# Shaping an antibody interface with thioredoxin

The target is bacterial thioredoxin: MEVNESNFKEFTGEKDRLVVLDFWAEWCGPCRMLAPVLEEIGTEYPEVAFGKVNVDEEAGLAQMFGIVSIPTLVFMKNGKIIKKSVGYLDADGLRAVLDGLI

The starting antibody Fv, numbered sequentially along each chain: VH: QVQLVQSGAEVKKPGASVKVSCKASGYTFSSSLIGWFRQAPGQGLEWIGDILPSSGRTNYNEIFKGKATMTADTSTNTAYMELSSLRSEDTAVYYCSRKDDYGQFGYWGQGTLVTVSS VL: DIQMTQRPDSLSASVGDRVTMSCKSSQSFGNEEERRRLLTWYQQKPGQPPKLLIYWASKLESGVPDRFSGSGSGTDFTFTISSLQPEDIATYYCQNNAIRKSTFGQGTKVEIK

All structures and binding outcomes here are computed predictions, not measurements.

## CDR-L1 and CDR-H1

Problem: The template, meaning the best design so far, is initially the starting Fv. With E to D at light position 34, is predicted binding stronger or weaker?

Solution: Much weaker. Light E34, in CDR-L1, forms a salt bridge with target K84 and packs against target V86. The mutant has no reliable pose. D keeps the charge but is one carbon shorter, so reach probably matters here.

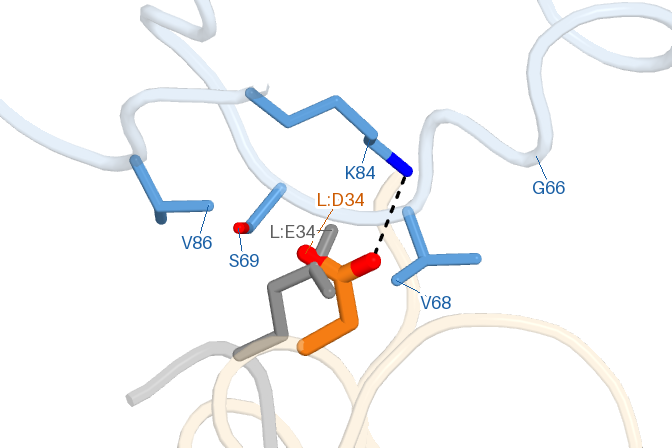
E to D at light 34 near target V68, K84 and V86, with the old side chain gray, the new one orange and the target blue. Throughout, dashed lines are the polar contacts of just the one model drawn; some don't hold up in repeat predictions, and the text doesn't count them.

Problem: Should we expect L to F at heavy position 33 to boost binding?

Solution: No, expect a steep decline. Heavy L33, in CDR-H1, lies against target W27, and the mutant cannot be placed with confidence. F is also hydrophobic, but its rigid ring may be too bulky for this spot.

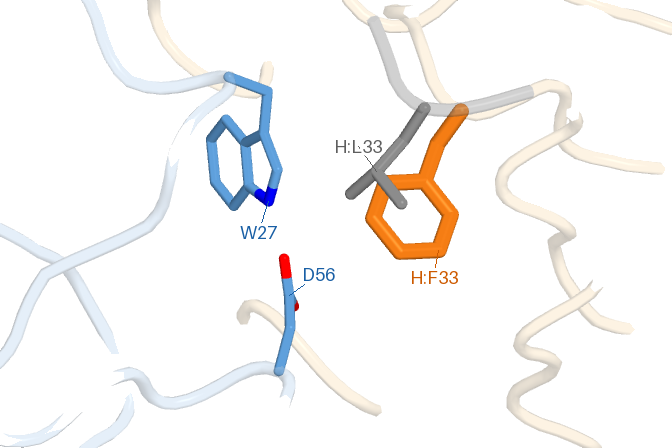
L to F at heavy 33, beside target W27 and D56.

Problem: Is the mutant with S to P at heavy position 31 predicted to bind worse than the template?

Solution: No, they are comparable. Heavy S31, in CDR-H1, only grazes target W27, while P packs against target E26. This peripheral contact brings no evident benefit, and the template stays.

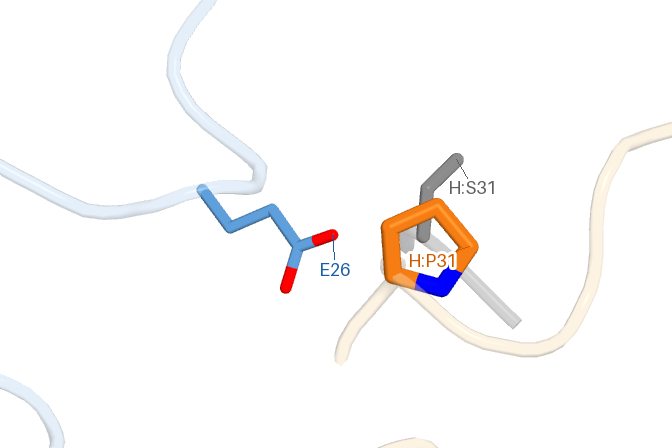
S to P at heavy 31, beside target E26.

## The third loops and their neighbors

Problem: A mutant combines S to G at heavy position 31, N to D at heavy 59, G to N at heavy 103 and A to I at light 98. Is its predicted binding stronger or weaker?

Solution: Neither; about equal. In CDR-H3, N103 packs on target W27 and C28 and hydrogen-bonds to the target I70 backbone, where G made little contact. Light I98 sits more firmly on target V68 than A does. Heavy G31 remains marginal, and heavy D59 loses a faint touch on target D56.

Elsewhere, heavy L52 and light E34 gain packing, but heavy D101 loses its hold on target G29, and heavy R57 leaves target E57. Gains and losses may cancel, and the template stays.

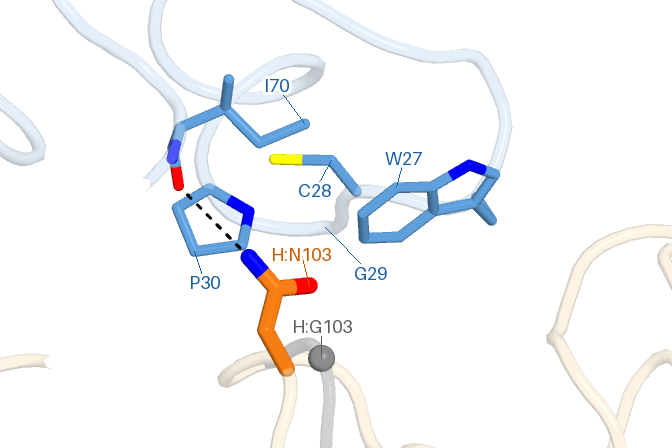
G to N at heavy 103, among target W27, C28, G29, P30 and I70.

Problem: Should we expect a boost in binding from four light substitutions, F to Y at position 29, A to L at 98, I to Y at 99 and R to L at 100?

Solution: No, expect a large drop, with no dependable pose. In the template, light F29 and A98 skim target V68, and light R100 rests on target A59. Light I99, in CDR-L3, nestles among target W27, V55 and I67 through I70, with a backbone hydrogen bond to V68. Crowding that site with Y is a plausible cause, though the substitutions cannot be separated.

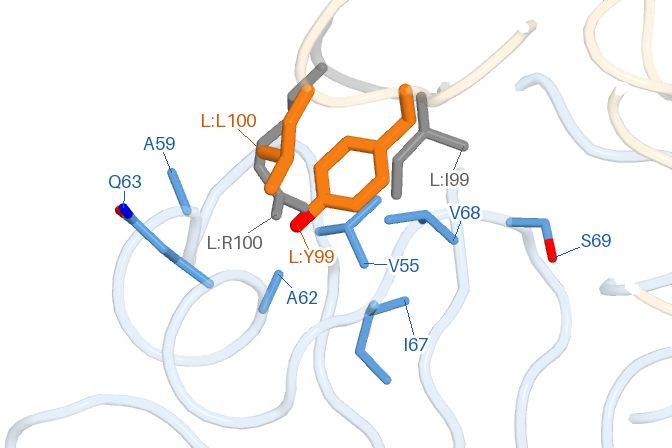
I to Y at light 99 and R to L at light 100, overlaid on the template's pose near target V55, A59 and I67 to S69.

Problem: Take L to I at heavy position 33, S to G at heavy 54, Y to F at heavy 102 and R to I at light 100. Is predicted binding worse than the template's?

Solution: Yes, worse, and the pose is uncertain. In the template, heavy L33 meets target W27, heavy S54 hydrogen-bonds to target E26, heavy Y102 packs on target P30, and light R100 meets target A59. G lacks the hydroxyl of S, but the decline could come from any of these changes.

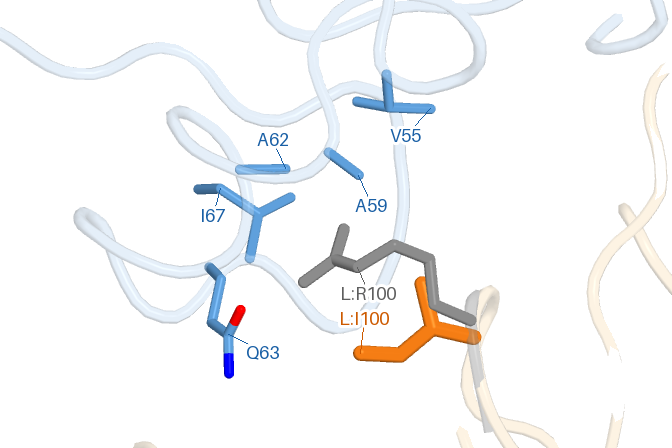
R to I at light 100, near target V55, A59, A62, Q63 and I67.

## CDR-H2

Problem: With R to T at heavy position 57, is predicted binding stronger or weaker?

Solution: Far weaker. Heavy R57 packs against target E57, next to target D56, and the mutant finds no convincing pose. A long, positive side chain probably suits this acidic patch better than short, neutral T.

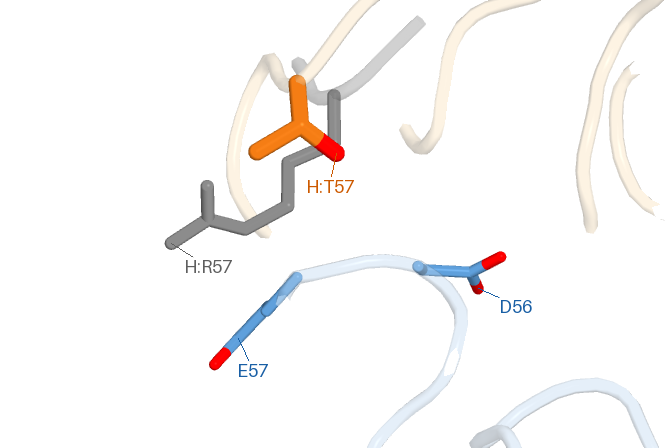
R to T at heavy 57, near target D56 and E57.

Problem: Should we expect L to V at heavy position 52 to boost binding?

Solution: No, expect a decline on this template. Heavy L52 only brushes target E26 and D56, yet with the smaller V the pose becomes unreliable. Such faint contacts do not explain the result.

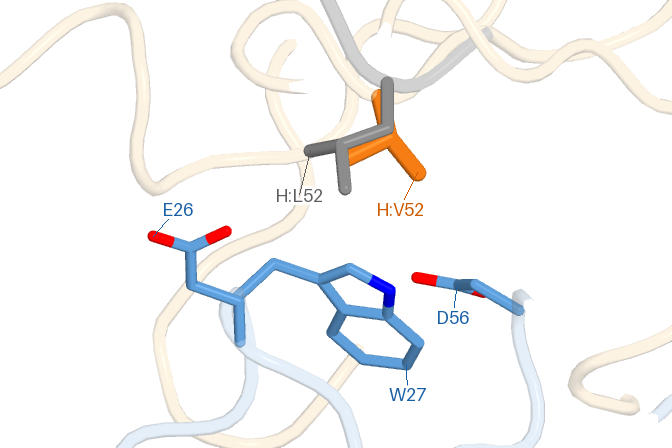
L to V at heavy 52, near target E26, W27 and D56.

Problem: Is the mutant with L to K, also at heavy position 52, predicted to bind worse than the template?

Solution: Yes, worse. K might seem a natural partner for the target acids E26 and D56 that L brushes, but no trustworthy pose emerges. Nearby opposite charge is apparently not enough.

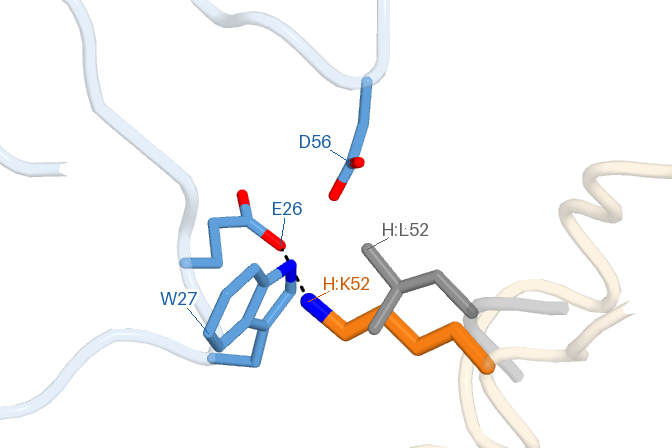
L to K at heavy 52, near target E26, W27 and D56.

## CDR-H3 and the first loops

Problem: With D to F at heavy position 101, is predicted binding stronger or weaker?

Solution: Stronger. Heavy D101, in CDR-H3, forms a salt bridge with target R32. F gives this up, keeps the packing and backbone hydrogen bond with target G29, and extends onto target P30 and M33. Heavy S31 and L52 also settle against target E26 and W27, respectively. Covering the nonpolar face of this helix seems worth more than an exposed charge pair. This mutant becomes the template.

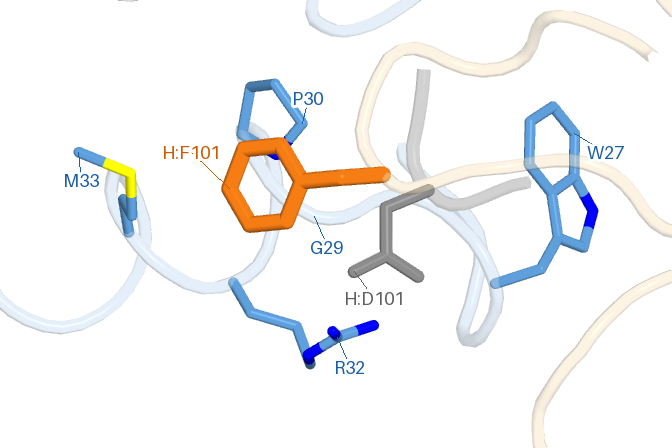
D to F at heavy 101, near target G29, P30, R32 and M33.

Problem: Should we expect a boost in binding from N to L at heavy position 59, G to S at heavy 103, E to T at light 34 and R to K at light 37?

Solution: No, expect a sharp decline, with no secure pose. The two heavy positions contribute little contact in the template, whereas light E34 and R37 both pack on target V86. T cannot make the salt bridge from light E34 to target K84. That fits the earlier result with D, although the other substitutions may contribute.

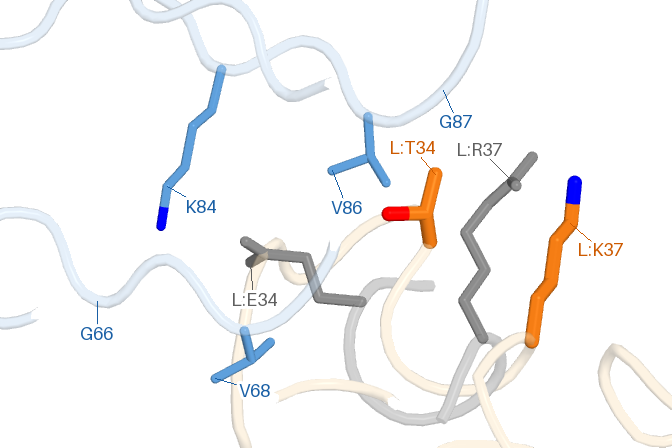
E to T at light 34 and R to K at light 37, overlaid on the template's pose near target V68, K84 and V86.

Problem: A mutant carries S to E at heavy position 32, K to R at heavy 99, L to G at light 38 and A to G at light 98. Is its predicted binding worse than the template's?

Solution: Yes, much worse, and its placement is uncertain. Heavy K99 packs on target W27, which heavy S32 grazes. Light L38 packs on target V68, which light A98 grazes. The mutant adds bulk near W27 and strips side chains from around V68, and either could be costly.

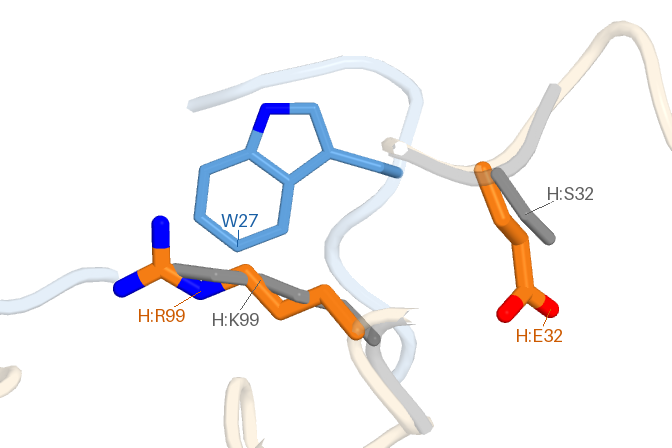
K to R at heavy 99 and S to E at heavy 32, overlaid on the template's pose beside target W27.

Problem: With E to D at light position 33, is predicted binding stronger or weaker?

Solution: Much weaker. Light E33 has no consistent target contact in the template, yet the mutant lacks a credible pose. The contacts offer no explanation, though an effect on the shape of CDR-L1 is possible.

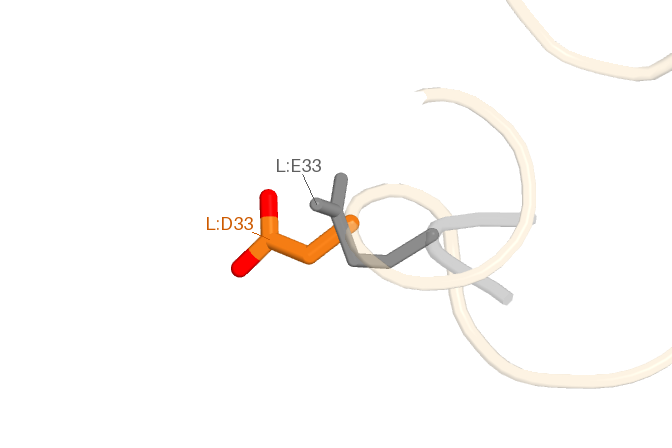
E to D at light 33, overlaid on the template's pose, with no target residue close enough to draw.

Problem: Should we expect S to W at heavy position 32 to boost binding?

Solution: No, expect a decline. Heavy S32 just reaches target W27, and the large W makes only glancing contact with target W27 and R32. The pose shifts, and heavy S31 loses its packing on target E26. The ring seems to displace the binder without finding a seat of its own.

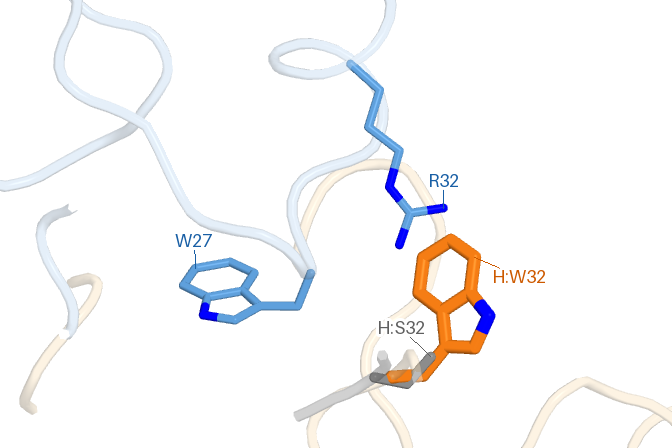
S to W at heavy 32, near target W27 and R32.

## CDR-L3 and the surrounding loops

Problem: Is the mutant with R to Y at light position 100 predicted to bind worse than the template?

Solution: No, it is far better. Light R100, in CDR-L3, hydrogen-bonds to the target V55 backbone and packs on target A59. Y retains both interactions and adds packing on target V55 and A62. A ring with a polar tip likely suits this site because it covers small nonpolar residues while still satisfying the backbone. This mutant becomes the template.

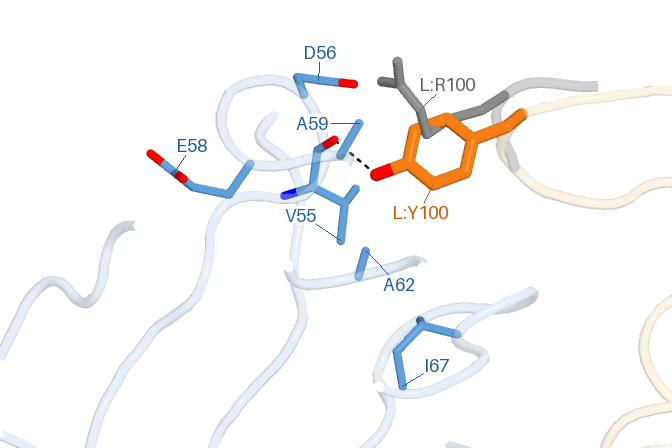
R to Y at light 100, near target V55, A59 and A62.

Problem: With E to W at light position 34, is predicted binding stronger or weaker?

Solution: Far weaker. W keeps the contact with target V86 and spreads across target G66, I67, V68 and K84, but the salt bridge to K84 disappears. Light I99 also loses its packing on target S69. Broader contact apparently cannot replace a well-placed charge here.

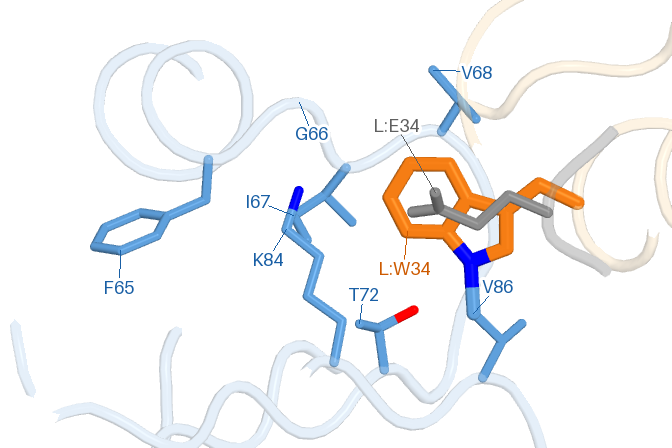
E to W at light 34, near target G66, I67, V68, K84 and V86.

Problem: Should we expect a boost in binding from R to K at heavy position 57, F to D at heavy 101, Y to F at light 100 and S to T at light 102?

Solution: No, expect a large decline. In the template, heavy R57 forms a salt bridge with target D56, which K only grazes. Heavy D101 regains target R32 but abandons P30 and M33, undoing an earlier gain. Light F100 packs on target A59, A62 and Q63 but, lacking a hydroxyl, loses the hydrogen bond to target V55. Light 102 stays out of steady contact.

Light A98 gains packing on target V68, while heavy S54 loses target E26 and light I99 loses target W27. Several losses probably share the blame.

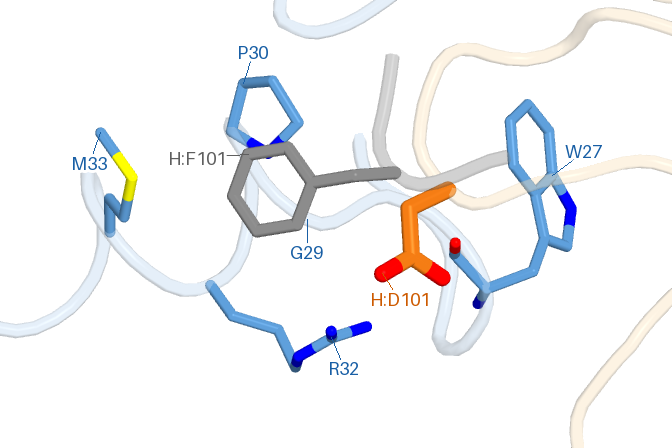
F to D at heavy 101, near target G29, P30, R32 and M33.

Problem: Combine L to V at heavy position 52, Y to W at heavy 102, R to S at light 37 and L to I at light 38. Is predicted binding worse than the template's?

Solution: No, it is better. Heavy V52, heavy W102 and light I38 keep their predecessors' packing on target W27, P30 and V68, respectively. Light S37 trades packing on target V86 for a hydrogen bond to target S69. Light W56, in CDR-L2, now lies against target V86 and G87, perhaps using room vacated by R, and light E34 adds packing on target K84. The contacts of heavy S54 with target E26 and light I99 with target W27 are lost.

No single substitution can take the credit. V at heavy 52 was unfavorable alone on the starting Fv, so its effect may depend on context or be outweighed here. All four are carried forward.

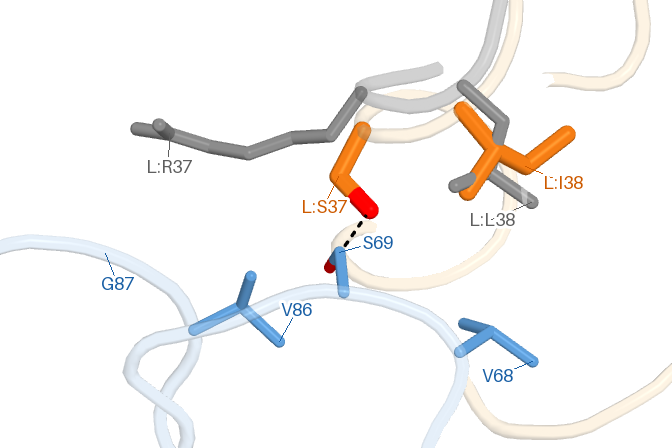
R to S at light 37 and L to I at light 38, near target V68, S69, V86 and G87.

## The whole interface

That mutant is the best design overall, with a confidently modelled interface and predicted binding far stronger than the starting Fv's: VH: QVQLVQSGAEVKKPGASVKVSCKASGYTFSSSLIGWFRQAPGQGLEWIGDIVPSSGRTNYNEIFKGKATMTADTSTNTAYMELSSLRSEDTAVYYCSRKDFWGQFGYWGQGTLVTVSS VL: DIQMTQRPDSLSASVGDRVTMSCKSSQSFGNEEERRSILTWYQQKPGQPPKLLIYWASKLESGVPDRFSGSGSGTDFTFTISSLQPEDIATYYCQNNAIYKSTFGQGTKVEIK

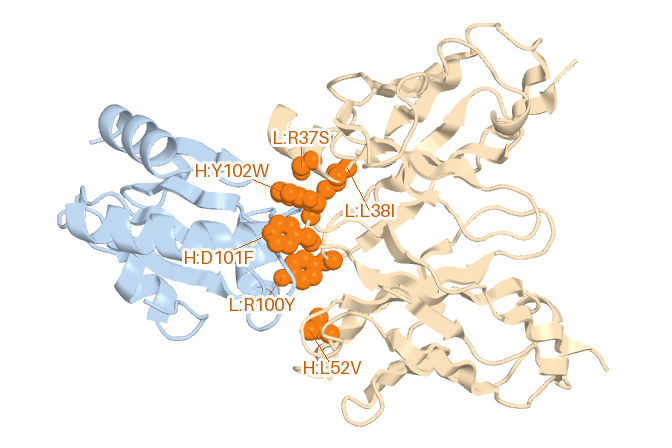
The final complex, with the target pale blue, the binder pale orange and side chains that differ from the start as orange spheres.

The predictions favor nonpolar coverage around target W27 and the helix that follows it. Heavy L33, V52 and K99 pack on W27, while aromatics at heavy 101 and 102 cover the helix. On the light chain, they favor I99 against target V55 and V68 through I70, supported by light F29, I38 and A98 around V68. Light 100 does best with Y, which offers both a ring and a hydrogen bond. Light S37 and W56 extend the interface to target S69 and V86.

The favored charges are long side chains with specific partners: light E34 for target K84, and heavy R57 for target D56. The predictions argue against shortening either, or shortening light E33, which meets the target V86 backbone in the final design. They also disfavor large rings at heavy 32, heavy 33 and light 34, K at heavy 52, and a return to D at heavy 101.